# Antibody Fv substitutions against aspartate 1-decarboxylase

Target, bacterial aspartate 1-decarboxylase: MERIMCKSKLHRATVTQAELYYEGSVTIDADLMDAADIIPYEKIQVVNINNGSRFESYAIQGKRRSGTICINGAAARNAAVGDHIIIITYANYTEEELKTFKPTIILMDKDNKIKDIKHTNEILEV

Starting Fv, numbered sequentially along its heavy (H:) and light (L:) chains: VH: QVQLQQSGPRLVRPSQTLSLTCAISGDSVSNTSAAWSWIRQSPSRGLEWLGRTLFYNRWRDDYAVSVKSRITVNPDTSRNQFTLQLNSVTPEDTALYYCAREHYDIIKMILYFHYWGQGTLVTVSS VL: QSALTQPASVSGSPGQSITISCTGTSSDIRYWDYVSWYQQHPDKAPKVLLYEVSKRASGVSSRFSGSKSGNTASLTISGLQAEDQADYHCSSDTAEDPKVFGGGTKLTVL

Structure prediction before any mutation:
């Protein structure tokens, strides 16, 4: 039996751009993708802390060290520049893999730099 | 002490593939605090960064726009080295080629060329 | 043309201070926190002097200092010495490329 688990998240990222007329995707600073183990075109879920909306999209690699979080396409209707979001990835894990499972949680500052990287099953405060 | 030792041909014919190797001692090519780059230098173009490979959760590659259609940088963990492959070379690819280790800190977003190989002068001509 | 502009040459006398500039475009302003400076003597590989504008690499003399203003970064060498005669290269990320070098500056010590 496989379980779908939270693999990683970018916790409290700040939207830097919203581009309604681009193809649907989320452009993410490559350092953030590396830290959160996200590859180009990987499926992501976005939760908007400011307005409660959530949507699914896929990751596009942005420039390293840019701090870019750009919501592209129709999803730009669900986010404004300056909104705080959580970007979440999921993966299927077997029972054997779950014996050592820990999610990767990237805590972010206001400039989309990494404050800390946690590998923990414990509930984190917002 | 990290040391980088380069090897490879000094003469390559136009349209062929330029292949260079950089052997690493005093560090691992899979060190998550490092990135591994190729840089070239010519009188007409000065220093030009070509590309890098790095390991953070997965192998990642970044390439300069000018060469990204022709370049591959490959890590080799079994031999603790990394290679440059530059396809379809022309006389304009004649240069002194360096490998370099970048110091990499993903949290602080630090990335600079700390250790350099000895250089390999490669001539592309008939 | 390089995206980072440096003067082709500068000169100074022993004991004086000199400054080498490195100028990018306004679109690169976020990346300008990541400017590095490299010293290169003839027939040698470059050696890092500064990173993140003003941080000295290990073993680098305090005579080397860095600053920035807008999209221009500066390397200052105080107490100029004969062995400072070399080429100096700036490097930064840009909006277009992950890493770019300036054209280089030849420093002559008179």
């Amino acid at each position: 039996m496989e379980r779908i688990m939270c693999k990683s998240k970018l916790h409290r990222a700040t939207v830097t751009q919203a581009e309604l007329y681009y193809e649907g995707s989320v452009t993410i600073d490559a350092d953030l993708m590396d830290a959160a183990d996200i590859i180009p075109y990987e499926k992501i879920q976005v939760v908007n802390i400011n307005n409660g909306s959530r949507f699914e999209s896929y990751a596009i690699q942005g420039k390293r060290r840019s701090g870019t979080i750009c919501i592209n396409g129709a999803a730009a209707r669900n986010a404004a520049v300056g909104d705080h979001i959580i970007i979440i990835t999921y993966a299927n894990y077997t029972e054997e893999e779950l014996k050592t499972f820990k999610p990767t949680i990237i805590l972010m500052d206001k400039d989309n730099k990494i404050k800390d990287i946690k590998h923990t099953n414990e509930i984190l405060e917002v | 002490q990290v040391q980088l030792q380069q090897s490879g041909p000094r003469l390559v014919r136009p349209s062929q593939t330029l292949s260079l190797t950089c052997a690493i001692s005093g560090d691992s090519v899979s060190n998550t605090s490092a990135a591994w780059s190729w840089i070239r230098q010519s009188p007409s173009r000065g220093l030009e960064w070509l590309g890098r490979t790095l390991f953070y959760n997965r192998w990642r590659d970044d390439y300069a726009v000018s060469v990204k259609s022709r370049i591959t940088v490959n890590p080799d963990t079994s031999r603790n080295q990394f290679t440059l492959q530059l396809n379809s070379v022309t006389p304009e690819d004649t240069a002194l080629y360096y490998c370099a280790r970048e110091h990499y800190d993903i949290i602080k977003m630090i990335l600079y060329f700390h250790y350099w190989g000895q250089g390999t002068l490669v001539t592309v001509s008939s | 043309q390089s995206a980072l502009t440096q003067p082709a040459s500068v000169s100074g006398s022993p004991g004086q201070s000199i400054t080498i500039s490195c100028t990018g475009t306004s679109s690169d302003i976020r990346y300008w926190d990541y400017v590095s400076w490299y010293q290169q003597h003839p027939d040698k590989a470059p050696k890092v002097l500064l990173y993140e504008v003003s941080k000295r690499a290990s073993g680098v003399s305090s005579r080397f200092s860095g600053s920035k203003s807008g999209n221009t970064a500066s390397l200052t060498i105080s107490g100029l010495q004969a062995e400072d005669q070399a080429d100096y290269h700036c490097s930064s990320d840009t909006a277009e490329d992950p890493k770019v070098f300036g054209g280089g500056t030849k420093l002559t010590v008179l």

All structures and binding outcomes here are computed predictions, not experimental measurements.

## Candidate 1

H:L54E + H:R58P + L:T94Y is predicted to be very harmful relative to the starting design, the first incumbent. H:Leu54 only grazes target Asp34 and Arg64 (target residues carry no prefix), as H:Arg58 does Asp37 and Ile39, and L:Thr94 does Lys63. The candidate cannot be placed reliably, so its contacts are unknown. Proline may distort CDR-H2, or Asp34 may repel the glutamate.

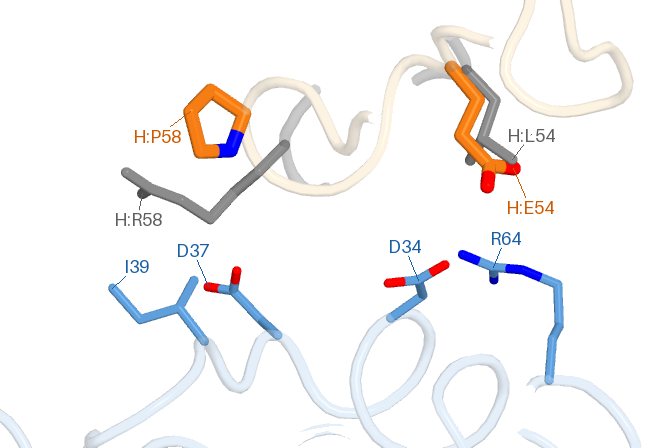
H:L54E + H:R58P overlaid on the incumbent's pose near Asp34, Asp37, Ile39 and Arg64, with old side chains gray, new ones orange and target residues blue. Dashes in these pictures mark polar contacts in a single prediction; the text counts only contacts that most of the models share.

## Candidate 2

H:K108R + H:F113L is also predicted to be very harmful. Neither original CDR-H3 residue touches the target consistently, yet the candidate has no dependable binding mode. Contacts do not explain this; the loop's shape may depend on one or both residues.

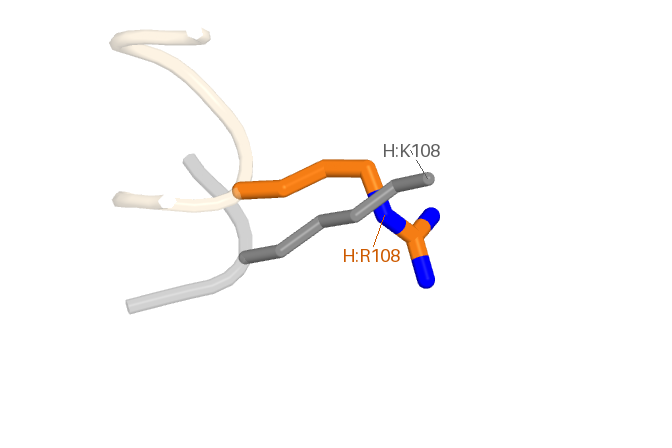
H:K108R, with no target residue close enough to draw.

## Candidate 3

H:R60K + H:L111F + L:K99E is predicted to be helpful and becomes the incumbent. In CDR-L3, a lysine close to the positive Arg65 gives way to a glutamate that forms a salt bridge with it. Arg65 also gains H:Glu102 as a partner while losing its bridge to L:Asp93. H:Phe111 lies against Arg65 as leucine did, and H:Lys60 keeps the bridge to Asp34 but not Asp37. The charge reversal is a plausible cause, though it is not tested alone.

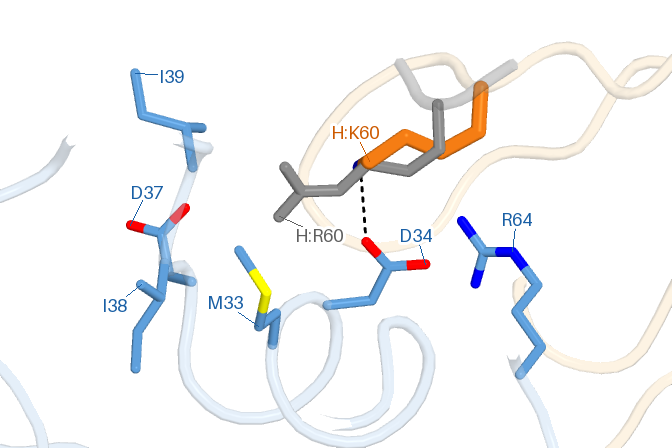
H:R60K with target residues including Asp34, Asp37 and Arg64.

## Candidate 4

H:K60Y + H:I107F + L:Y34W is predicted to be strongly harmful, leaving no reliable pose. Tyrosine cannot replace the salt bridge from H:Lys60 to Asp34. The bulkier rings may also fit poorly where H:Ile107 meets Ile117 and L:Tyr34 meets Arg65.

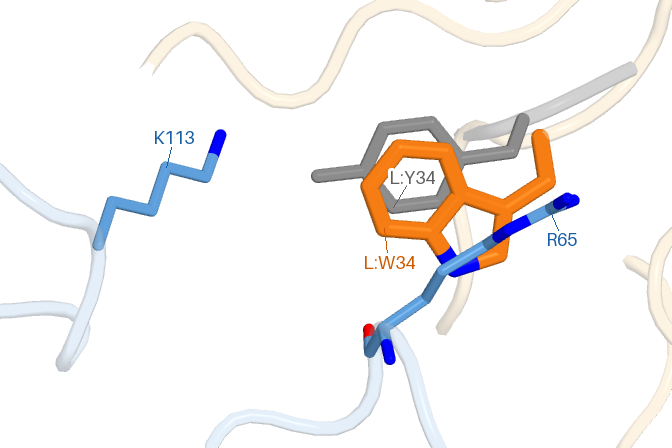
L:Y34W overlaid on the incumbent's pose beside Arg65 and Lys113.

## Candidate 5

For H:N57R + H:H114D + L:T94S, the predicted effect is very harmful, and the new contacts are uncertain. In the incumbent, H:Asn57 hydrogen-bonds to the Asp34 backbone and rests against Asp37, L:Thr94 makes a backbone hydrogen bond with Lys63, and H:His114 has no stable contact. Arginine may be too long for the asparagine's site, despite the nearby acids.

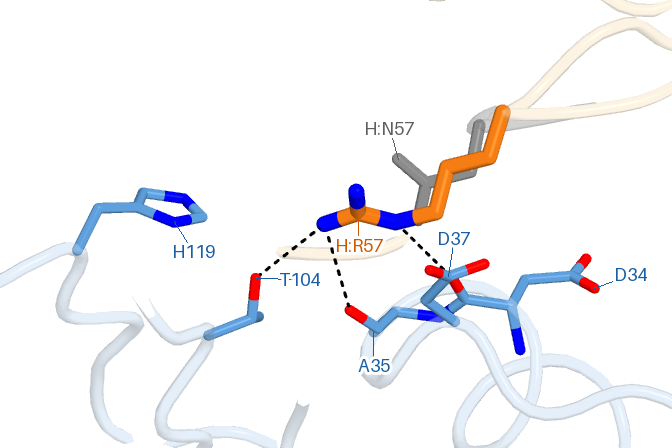
H:N57R with target residues including Asp34, Ala35 and Asp37.

## Candidate 6

H:R52E + H:I106K + H:F111G is predicted to be severely harmful, with no trustworthy placement. Replacing H:Arg52 removes a like charge near Arg65, but glycine strips away the ring that covers that residue. Lysine puts a charge where H:Ile106 packs against Asp31 and Ala35. Lost packing may outweigh any electrostatic gain.

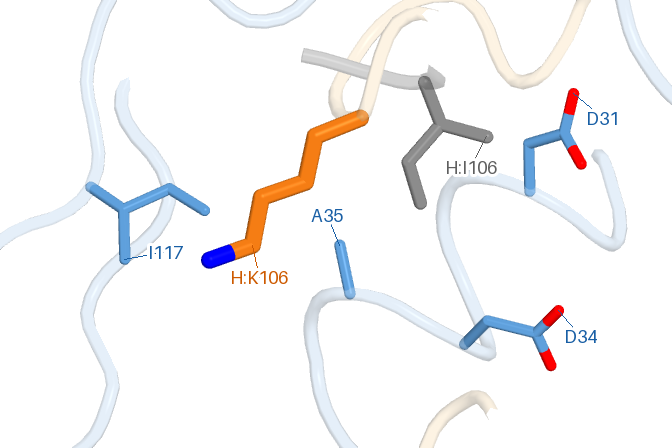
H:I106K overlaid on the incumbent's pose near Asp31, Asp34, Ala35 and Ile117.

## Candidate 7

H:S33T + H:I107P + H:I110E is predicted to be helpful, and all three substitutions carry forward. H:Pro107 touches Ile117 as isoleucine did, while the other two positions have no lasting contact before or after. Nearby, H:Ile106 gains packing with Asp34 and H:Met109 with Ile114, although H:Asn57 loses Asp37. This suggests an adjustment of CDR-H3 that cannot be assigned to one substitution.

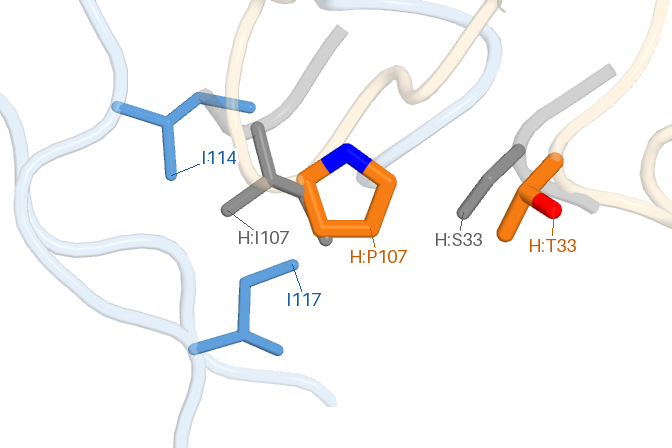
H:I107P + H:S33T with Ile114 and Ile117.

## Candidate 8

Against the new incumbent, H:R52M + H:P107I + L:D93E is predicted to be harmful. H:Met52 removes the like charge near Arg65 but only brushes Arg64. H:Ile107 still meets Ile117, and L:Glu93 preserves the aspartate's Lys63 salt bridge and Arg65 packing. The contacts just gained by H:Ile106 and H:Met109 disappear, which may account for the decline.

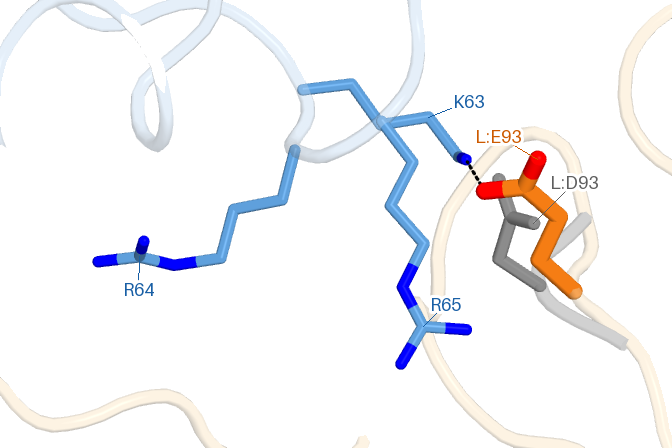
L:D93E beside Lys63, Arg64 and Arg65.

## Candidate 9

L:Y34E + L:A95S is predicted to be very harmful. L:Glu34 still lies against Arg65 and adds a salt bridge to Lys113, while L:Ser95, like alanine, hardly reaches Lys63. However, L:Asp33 loses its own bridge and packing with Lys113, and L:Tyr31 loses Lys63. The new ion pair seems to displace an existing one and unsettle CDR-L1.

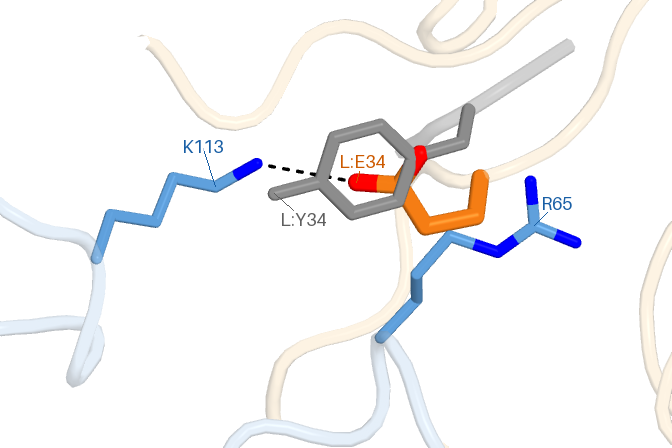
L:Y34E beside Arg65 and Lys113.

## Candidate 10

The combination H:S30T + H:K60R + L:E99R is predicted to be harmful. Heavy-chain position 30 stays out of steady contact, and H:Arg60 reproduces the lysine's interactions, including the Asp34 bridge. L:Arg99 loses the glutamate's bridge to Arg65. That loss is the likeliest cause, even though L:Asp93 now pairs with Arg65.

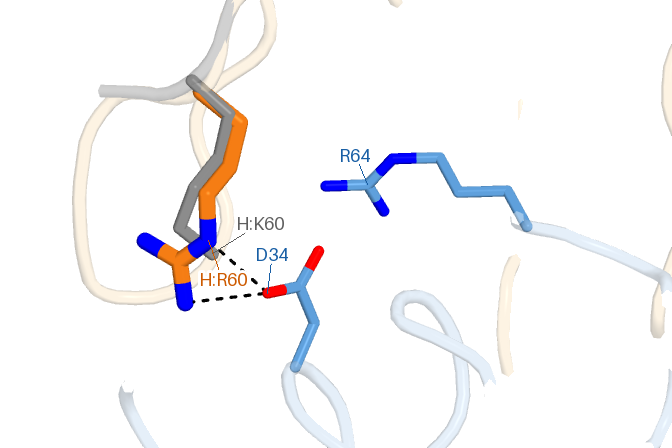
H:K60R beside Asp34 and Arg64.

## Candidate 11

H:P107M + L:I29G, predicted to be helpful, becomes the incumbent. Where proline reaches only Ile117, H:Met107 spreads over Ile114, Asp116 and Ile117, along a target strand and the loop leading into it. H:Asn57 regains contacts with Ala35 and Asp37, while H:Ile106 loses Asp34 and H:Met109 loses Ile114. A flexible, nonpolar side chain plausibly suits the two isoleucines. Light-chain position 29 has no stable contact either way, but its glycine may contribute indirectly.

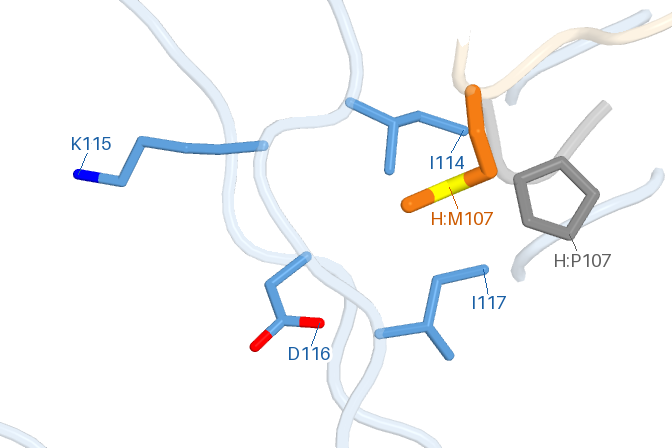
H:P107M with Ile114, Lys115, Asp116 and Ile117.

## Candidate 12

H:R52A + H:E102A + H:F111Y is predicted to be strongly harmful. None of the new residues holds a target contact. The like charge of H:Arg52 near Arg64 and Arg65 is gone, but so are the H:Glu102 salt bridge and H:Phe111 packing with Arg65. Dismantling the surroundings of Arg65 probably dominates.

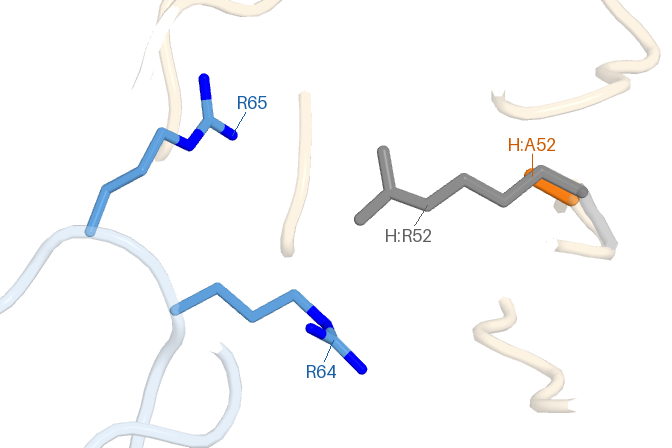
H:R52A beside Arg64 and Arg65.

## Candidate 13

H:T33S + H:K60R + L:E99K restores three starting residues and is predicted to be harmful. Heavy-chain position 33 remains without stable contact, and H:Arg60 keeps the Asp34 bridge. L:Lys99 turns a salt bridge with Arg65 into a like-charge pairing, and the H:Glu102 bridge also goes. As in candidate 10, this points to a need for L:Glu99, though both candidates also carry H:K60R.

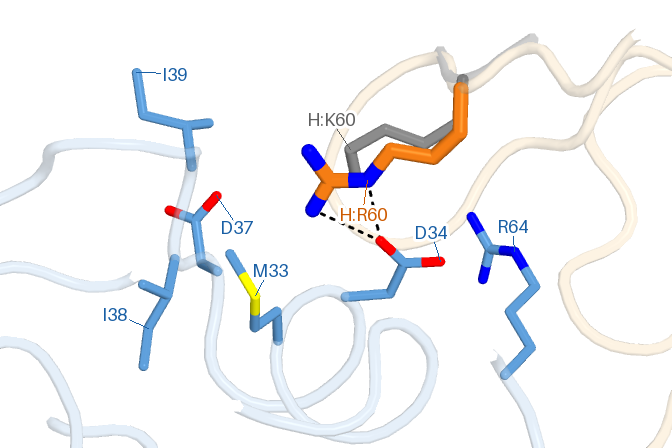
H:K60R with target residues including Asp34, Asp37 and Arg64.

## Candidate 14

H:Y56L + H:I106R + H:F111E is predicted to be very harmful and yields no credible pose. In the incumbent, H:Tyr56 covers Asp34 and Ala35, H:Ile106 meets Asp31 and Ile114, and H:Phe111 lies against Arg65. The new charges look complementary to Asp31 and Arg65, but these sites may depend more on nonpolar packing.

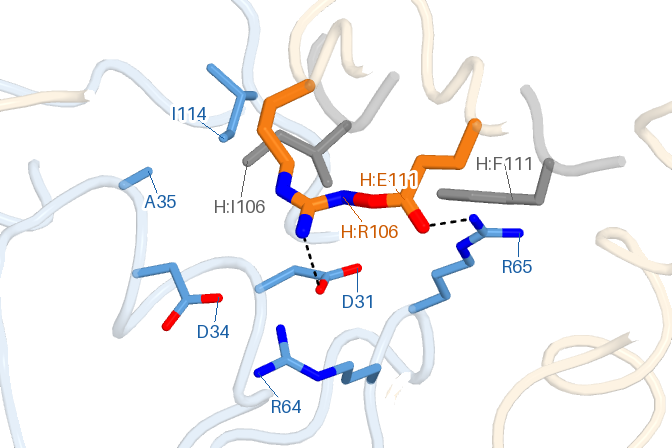
H:I106R + H:F111E overlaid on the incumbent's pose near residues including Asp31, Arg65 and Ile114.

## Candidate 15

With H:Y56T + H:Y104V + L:P98A, the predicted effect is again very harmful. H:Thr56 keeps Asp34 but loses Ala35, and H:Val104 gives up the tyrosine's hydrogen bond and packing with Asp31. Light-chain position 98 is marginal to the interface before and after. The smaller replacements for the two tyrosines appear too short to cover this helix.

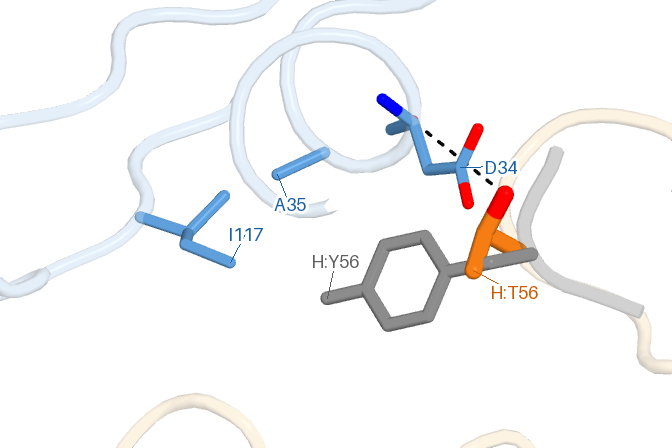
H:Y56T with Asp34, Ala35 and Ile117.

## Candidate 16

H:R52W + H:N57A + L:D93W is predicted to be severely harmful. H:Trp52 trades like-charge proximity for packing against Arg64. H:Ala57 still touches Asp37 but cannot hydrogen-bond to the Asp34 and Ala35 backbone as asparagine does. L:Trp93 abandons the Lys63 salt bridge to lie against Arg65 and Ser66. The added bulk apparently fails to compensate for the lost polar bonds.

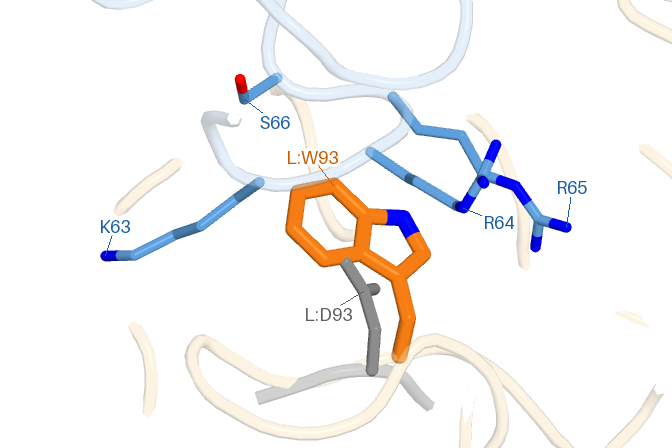
L:D93W with Lys63, Arg64, Arg65 and Ser66.

## Candidate 17

H:Y104N + L:R30L is predicted to be very harmful. H:Asn104 loses the hydrogen bond and packing with Asp31 and merely skims Arg65, while L:Leu30 loses the arginine's hydrogen bond to Thr68. Together with candidate 15, this suggests that the reach of H:Tyr104 matters, although neither candidate isolates it.

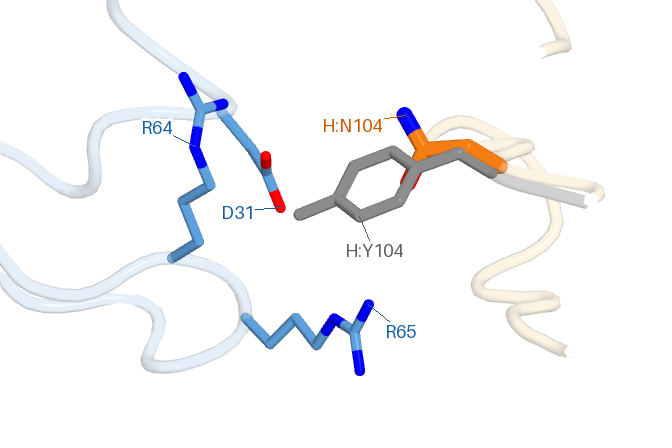
H:Y104N with Asp31, Arg64 and Arg65.

## Final design and target preferences

Candidate 11 is the best design, predicted to be far better than the start, with a confidently modelled interface. It carries H:S33T + H:R60K + H:I107M + H:I110E + H:L111F + L:I29G + L:K99E.

Final Fv: VH: QVQLQQSGPRLVRPSQTLSLTCAISGDSVSNTTAAWSWIRQSPSRGLEWLGRTLFYNRWKDDYAVSVKSRITVNPDTSRNQFTLQLNSVTPEDTALYYCAREHYDIMKMEFYFHYWGQGTLVTVSS VL: QSALTQPASVSGSPGQSITISCTGTSSDGRYWDYVSWYQQHPDKAPKVLLYEVSKRASGVSSRFSGSKSGNTASLTISGLQAEDQADYHCSSDTAEDPEVFGGGTKLTVL

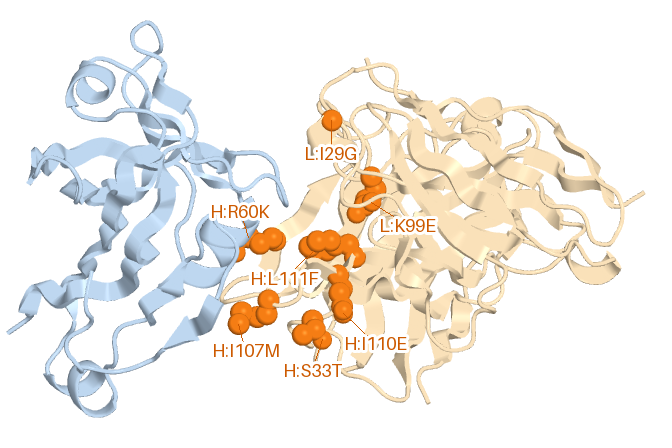
The final complex, with the target pale blue, the binder pale orange and side chains that differ from the start as orange spheres.

Because substitutions come in groups, preferences at single positions are inferences. At the basic Lys63–Arg65 loop, the predictions favor acids backed by aromatic rings. L:Glu99 and H:Glu102 pair with Arg65 while H:Phe111 and L:Tyr34 pack against it, L:Asp93 pairs with Lys63, and framework H:Asp62 pairs with Arg64.

Along the acidic Asp31–Asp37 stretch, they favor tyrosines at H:56 and H:104, backbone hydrogen bonds from H:Asn57, nonpolar H:Ile106, and salt bridges from H:Lys60 and H:Arg58. Over Ile114–Ile117, they favor a flexible hydrophobic residue such as H:Met107.

The predictions disfavor a positive charge at L:99, smaller residues in place of the contacting tyrosines, and charges at H:106 or H:111. No candidate that replaces H:Arg52 improves on its incumbent, so relieving that apparent repulsion seems not to be worth sacrificing other contacts.